The target is the YlqD protein from Brochothrix.

Target sequence: MNILQRIQVKRVLTTEALEHIQESFDLKKKQLQMEIEQLKFQQKKQLHLSKQPEDKITAYFVNEIEKREEQLAIIVYEGDQLNILPLGSEIIEREVEALVPIKVGDQWSSIQTNKEIVIKDDIIIEIRTR

Starting binder sequence: SEEEEEREENQRILQSLKSIIRLQKAPGNAPVEGMKLIQKQMKRLKDPELREEVKKLLRKLKEIVPSTPETEEQFKELLQ

Here is the predicted structure of the unmutated complex.
């Protein structure tokens, strides 16, 4: 019988890994900035064309823009925290699932150990049991 | 639908909260800034079940973060 076990994948923060992660953050920031500009444009369009009260239109678009600005602040914070970490630090990248075979007689506590995969530059360098 | 969009937004907020909380555990973090972001995201999270899930994570984080008057007040506001 097999059960699912969730395993943390940690990445060693090399110079190359940091650069790739920061590029991903930069792309996400640019996407959010474009969405904010589009929302501002649509707000002006709605205020010009619509018969609805200005305060109702403004409240909707302000809320939508604030959501994106908060997401931007989170990405900026994440980028700043990555720059503070020493190179060689391990960061949690994702979680994966593994099928673990079990049978009558196995120790339950041995199955419940925390397992981790450590990746450095696309190579699995360690598989830990903690 | 508005209900489906709200559920997706709540899940996005939940994932953001988990990400920020995880970063608070790293050495050399910026705890005041991270706690401010958590507070703002908690205000947007309306689902009571998801709020309680996040509060469980915050209680565990509180055990790790050094106790100062500032951090005690921040946790008090978040856990109420």
């Amino acid at each position: 019988m097999n059960i699912l076990q969730r395993i943390q994948v940690k990445r060693v923060l090399t110079t190359e890994a940091l650069e790739h992660i920061q590029e991903s953050f930069d792309l996400k920031k640019k996407q959010l900035q474009m969405e904010i500009e589009q929302l501002k444009f649509q707000q002006k369009k709605q205020l010009h064309l619509s018969k609805q009260p200005e305060d109702k239109i403004t409240a909707y678009f302000v809320n939508e823009i604030e959501k994106r600005e908060e997401q931007l602040a989170i990405i900026v914070y994440e980028g700043d925290q990555l720059n503070i970490l020493p190179l060689g630090s391990e960061i949690i990248e994702r979680e994966v699932e593994a099928l673990v075979p079990i049978k009558v007689g196995d120790q339950w506590s041995s199955i419940q150990t925390n397992k981790e995969i450590v990746i450095k530059d696309d190579i699995i360098i360690e598989i830990r049991t903690r | 639908s508005e209900e489906e969009e709200e559920r997706e937004e709540n899940q996005r907020i939940l994932q953001s909260l988990k990400s920020i909380i995880r970063l608070q555990k790293a050495p050399g973090n910026a705890p005041v800034e991270g706690m401010k972001l958590i507070q703002k995201q908690m205000k947007r999270l309306k689902d009571p079940e998801l709020r309680e899930e996040v509060k469980k994570l915050l209680r565990k984080l509180k055990e790790i973060v050094p106790s100062t008057p500032e951090t005690e007040e921040q946790f008090k506001e978040l856990l109420q």

All structures here are computed, so every effect on binding is a prediction rather than a measurement.

The first design makes the edit S16N in binder helix 1, where serine only grazes target I74. The modelled interface deteriorates, and the starting sequence remains the incumbent. The variant has no reliable placement on the target; a short polar amide may sit poorly beside hydrophobic I74.

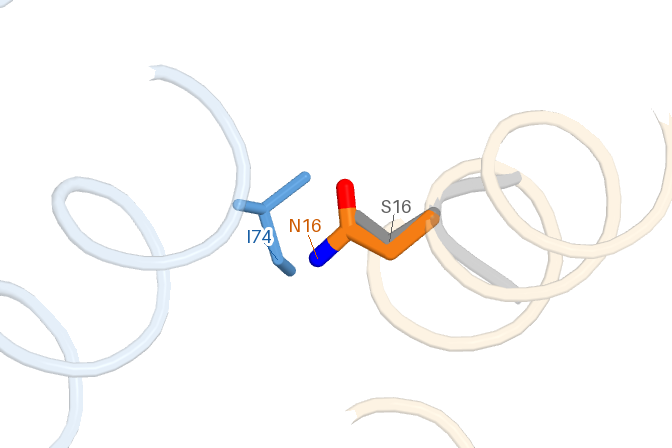
Binder edit S16N beside target I74, with the old side chain in gray, the new one in orange and target residues in blue. Throughout, dashed lines are the polar contacts of just the one model drawn; a bond that most other predictions lack is treated as absent in the text.

Q41R, in helix 2, replaces a glutamine that hydrogen-bonds to target E70 and rests against I74. The modelled interaction gets much weaker, leaving the binder's position uncertain. Arginine could in principle pair with E70, but perhaps it is too long to reproduce the glutamine's fit.

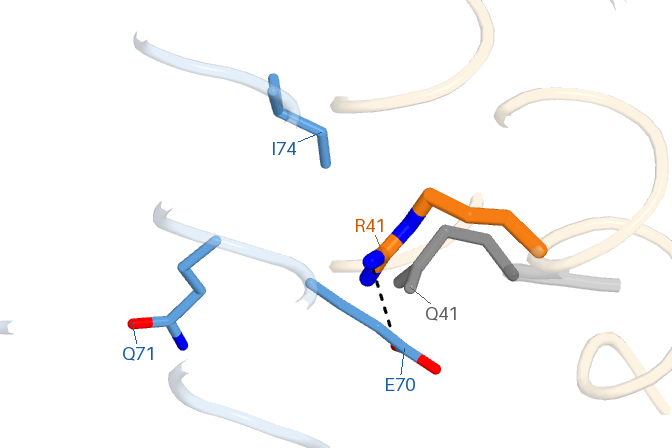
Q41R with target E70, Q71 and I74.

L23Y and L37F come together. Binder L23, in helix 1, lies against target Y77 and E78, while L37, in helix 2, meets target A73, I74 and Y77. The modelled interface deteriorates sharply. No dependable arrangement emerges; aromatic rings may crowd this face of the target helix, though neither edit is tested alone.

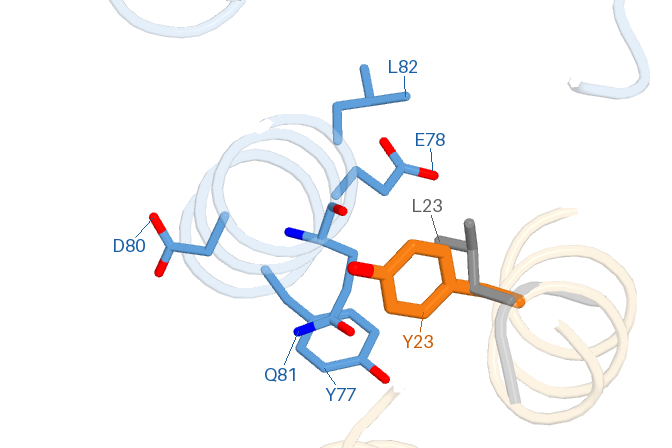
L23Y, overlaid on the incumbent's pose, with target Y77, E78, Q81 and L82.

E9K reverses the charge of a helix 1 glutamate that touches target K67. The result is a much weaker modelled interaction, with no settled pose. Repulsion between the new lysine and K67 is a plausible cause.

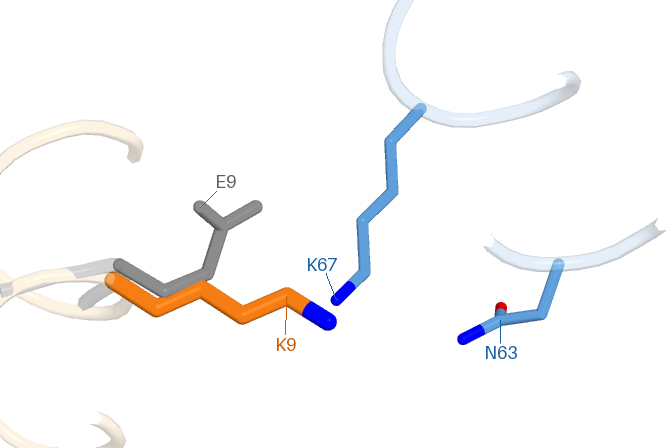
E9K, overlaid on the incumbent's pose, with target N63 and K67.

The next design pairs L37M with R44A in helix 2. The leucine contacts target A73, I74 and Y77; the arginine hydrogen-bonds to target N63, forms salt bridges with E66 and E70, and leans on K67. The modelled interface deteriorates badly, and the binder cannot be placed reliably. Alanine cannot supply the arginine's polar contacts, a likely cost, but methionine may contribute too.

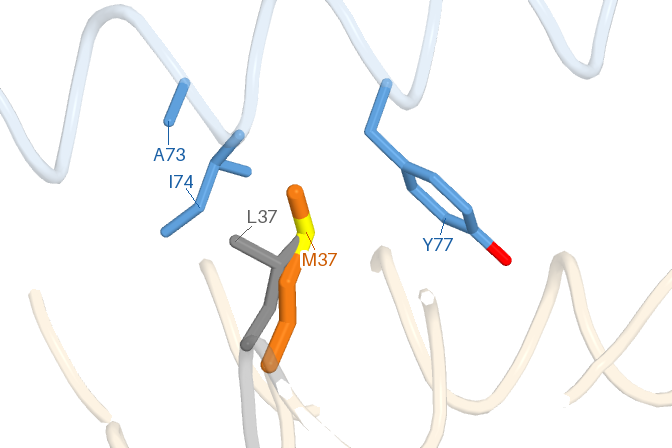
L37M with target A73, I74 and Y77.

L37M now accompanies R22K, changing the same leucine and a helix 1 arginine that rests on target strand residue I92. Again the modelled interaction gets much weaker, with no trustworthy pose. Both designs containing L37M fare poorly, which casts suspicion on the flexible methionine without isolating it.

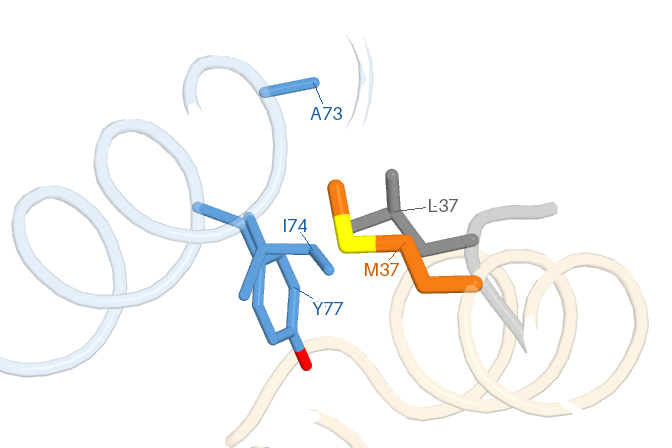
L37M, from the design with R22K, beside target A73, I74 and Y77.

L23I and E33I alter binder residues in helices 1 and 2 that both touch target Y77, the leucine also reaching target E78. A large deterioration of the modelled interface follows, and the new contacts are unresolved. Isoleucine branches close to the backbone, which might spoil the fit at either site.

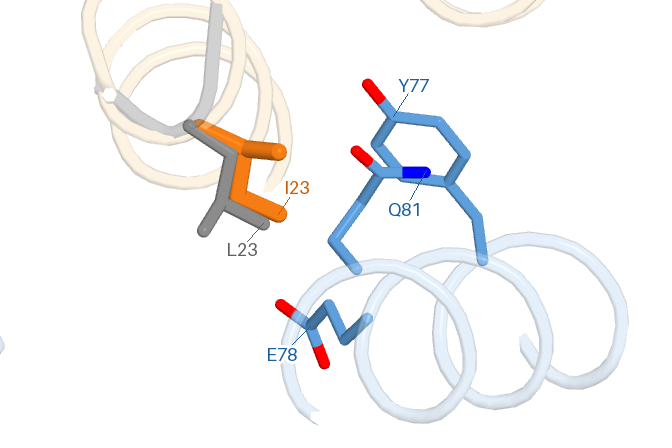
L23I, overlaid on the incumbent's pose, with target Y77, E78 and Q81.

R22Y, still on the starting sequence, replaces the arginine lying against target I92. The modelled interface improves greatly, and this design becomes the incumbent. The tyrosine nestles against target K10, E90, I91 and I92 and hydrogen-bonds to the E90 backbone. Binder K18 also gains a salt bridge to target E95, though it approaches the like-charged target R6. A rigid ring with a polar tip probably suits this strand surface better than a flexible, charged chain.

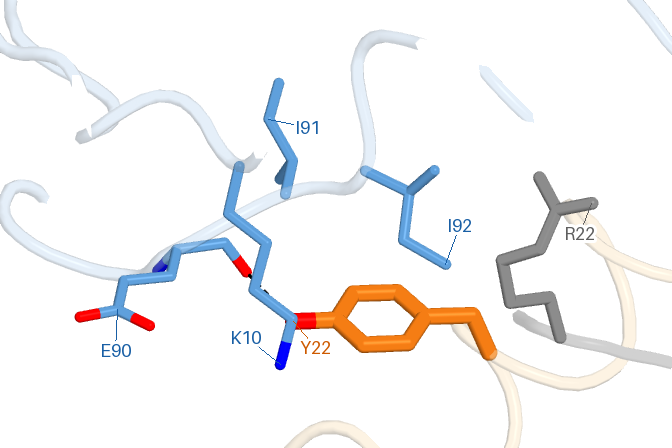
R22Y with target K10, E90, I91 and I92.

S16R and P27L both fall in helix 1, where the serine brushes target I74 and the proline has no lasting target contact. The modelled interaction gets stronger, so both edits join R22Y in the incumbent. Binder R16 lies along target Q71 and I74, and binder L27 covers target Q81, I84 and L85. Binder L23 also reaches L85, while Y22 trades its contacts with target K10 and E90 for a hydrogen bond to E95. Burying more nonpolar surface likely helps, but the credit cannot be divided between the edits.

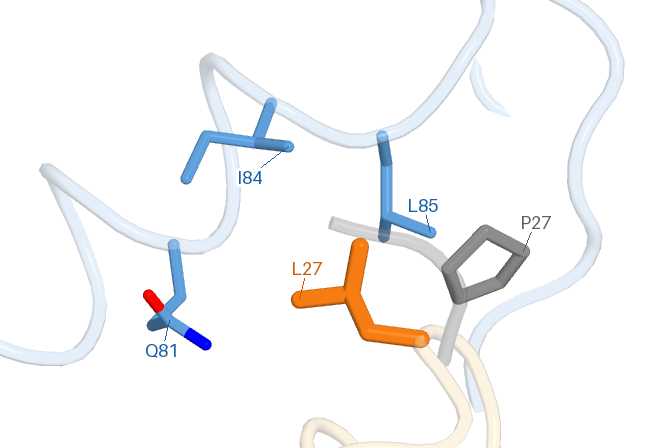
P27L with target Q81, I84 and L85.

E33W puts tryptophan in place of the helix 2 glutamate beside target Y77. The modelled interface deteriorates steeply. The ring touches target V76 as well as Y77, while binder Y22 loses its hydrogen bond to target E95. The added bulk may shift the binder, though the contacts hardly explain so large a change.

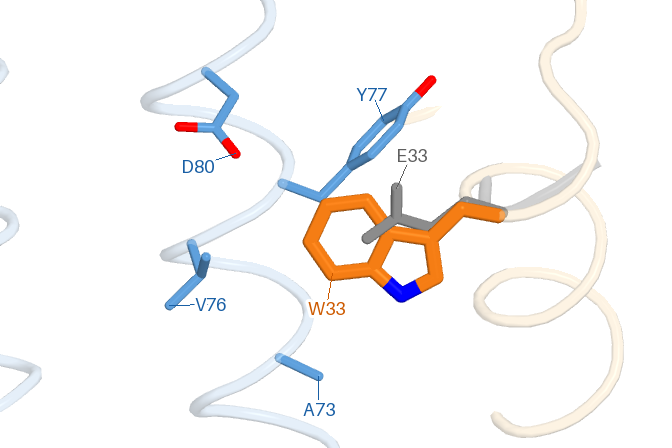
E33W with target A73, V76, Y77 and D80.

S19N and L27T change a helix 1 serine that hydrogen-bonds to target E78 and the leucine over target Q81, I84 and L85. The modelled interaction is essentially unchanged, and the incumbent stays. The asparagine only skims E78, the threonine retains just L85, and binder L23 moves from target L85 to L82. These thinner contacts do not explain the even outcome.

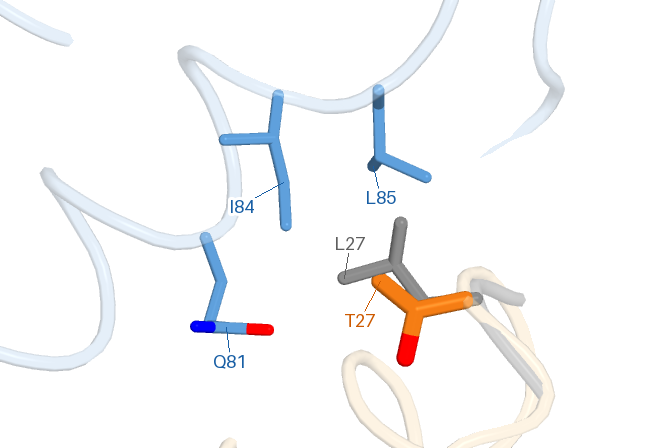
L27T with target Q81, I84 and L85.

K40N shortens a helix 2 side chain that leans on target E70. The modelled interface holds about steady, and the edit is not carried forward. Asparagine scarcely reaches E70, suggesting that the lysine's contact contributes little.

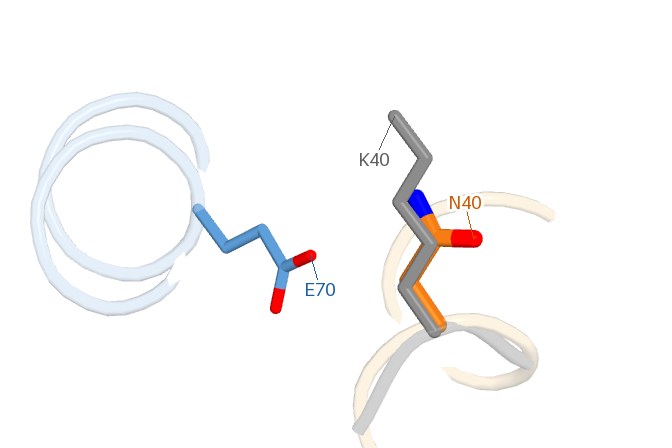
K40N with target E70.

K18R is combined with R44N. Binder K18 forms a salt bridge with target E95 near R6; binder R44 hydrogen-bonds to target N63, pairs with E70 and lies against the like-charged K67. The modelled interaction becomes far weaker. R18 finds no stable partner, and N44 only grazes E70. Binder Y22 swaps target E95 for I91 and the E90 backbone, binder L23 leaves target L85, and binder E53, in helix 3, loses its salt bridge to target R6. Lost charge pairing is the likely cause, with either edit or both responsible.

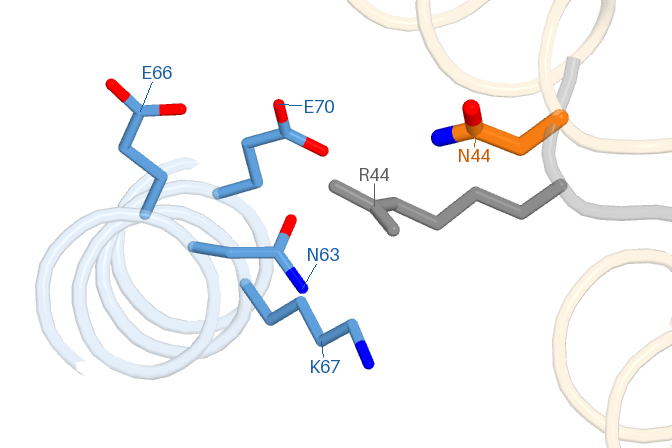
R44N with target N63, E66, K67 and E70.

E33Q removes the charge from the glutamate next to target Y77. There is no appreciable change in the modelled interface, so the incumbent keeps E33. Glutamine preserves the Y77 contact, although binder L23 slips off target L85. Set beside the tryptophan and isoleucine designs, this suggests that shape matters more than charge here.

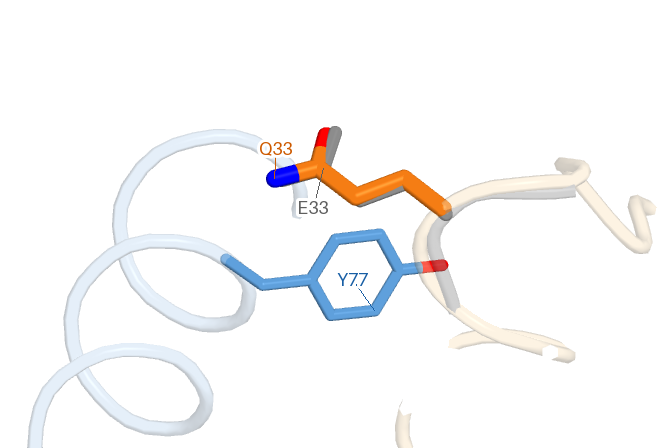
E33Q with target Y77.

Y22I and P31Y replace the tyrosine, which in the incumbent hydrogen-bonds to target Q8 and E95 and covers I92, and a loop proline that brushes target Y77 and Q81. The modelled interface deteriorates severely, with no credible placement. Isolating neither edit, the design leaves the cause open: isoleucine lacks the tyrosine's ring and hydroxyl, and removing proline may loosen the loop.

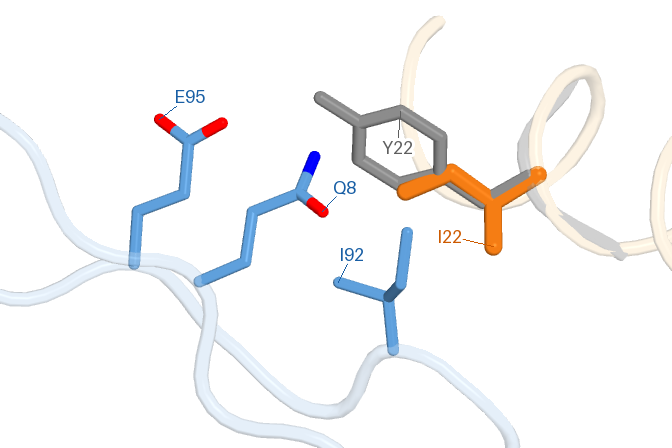
Y22I, overlaid on the incumbent's pose, with target Q8, I92 and E95.

Y22R exchanges that same tyrosine, in contact with target Q8, I92 and E95, for the original arginine. The modelled interaction gets weaker, and the incumbent stands. Arginine keeps only I92, and the salt bridges from binder K18 to target E95 and from binder E53 to target R6 disappear. The tyrosine therefore seems to help hold other binder residues against the strands as well.

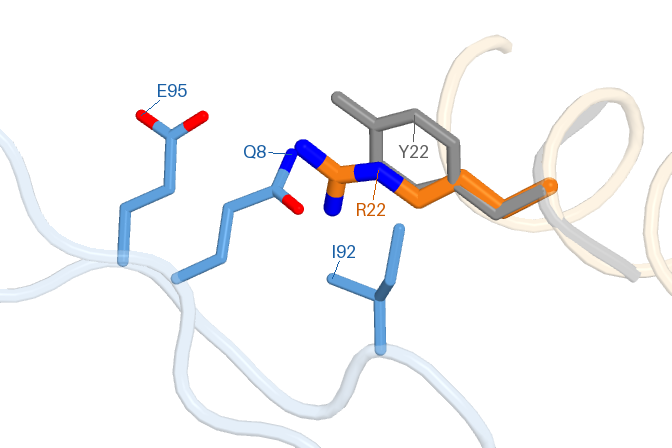
Y22R with target Q8, I92 and E95.

The best design overall carries S16R, R22Y and P27L. Its interface is modelled with confidence, and its predicted interaction is much stronger than that of the start.

Final binder sequence: SEEEEEREENQRILQRLKSIIYLQKALGNAPVEGMKLIQKQMKRLKDPELREEVKKLLRKLKEIVPSTPETEEQFKELLQ

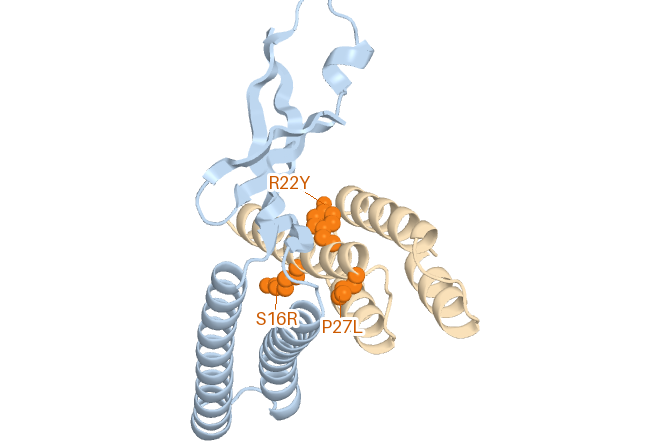
The whole final complex, with the target in pale blue, the binder in pale orange and the side chains changed by S16R, R22Y and P27L as orange spheres.

Against this target, the predictions favor a binder that engages both the helix and the neighboring strands. The clearest preference is tyrosine at binder position 22, with its ring on target I92 and hydrogen bonds to Q8 and E95. Salt bridges from binder K18 to target E95 and from binder E53 to target R6 accompany it.

Along the target surface from A73 to L85, the predictions favor medium-sized aliphatic side chains, supplied by binder I20, L23 and L37, with binder Q24 hydrogen-bonding to target Y77; I20 and Q24 are never varied. Binder R16 and L27 help as a pair, though threonine at 27 is tolerated alongside S19N. Around target N63 and E70, the favored binder residues are a hydrogen-bonding glutamine at 41 and a long, positive arginine at 44. Binder position 40 accepts asparagine, and 33 accepts glutamine.

The single edits the predictions disfavor are lysine at binder position 9 near target K67, asparagine at 16, arginine at 22 or 41, and tryptophan at 33. Replacing the leucines at 23 and 37, or shortening R44, also looks unfavorable, although that evidence comes only from paired edits.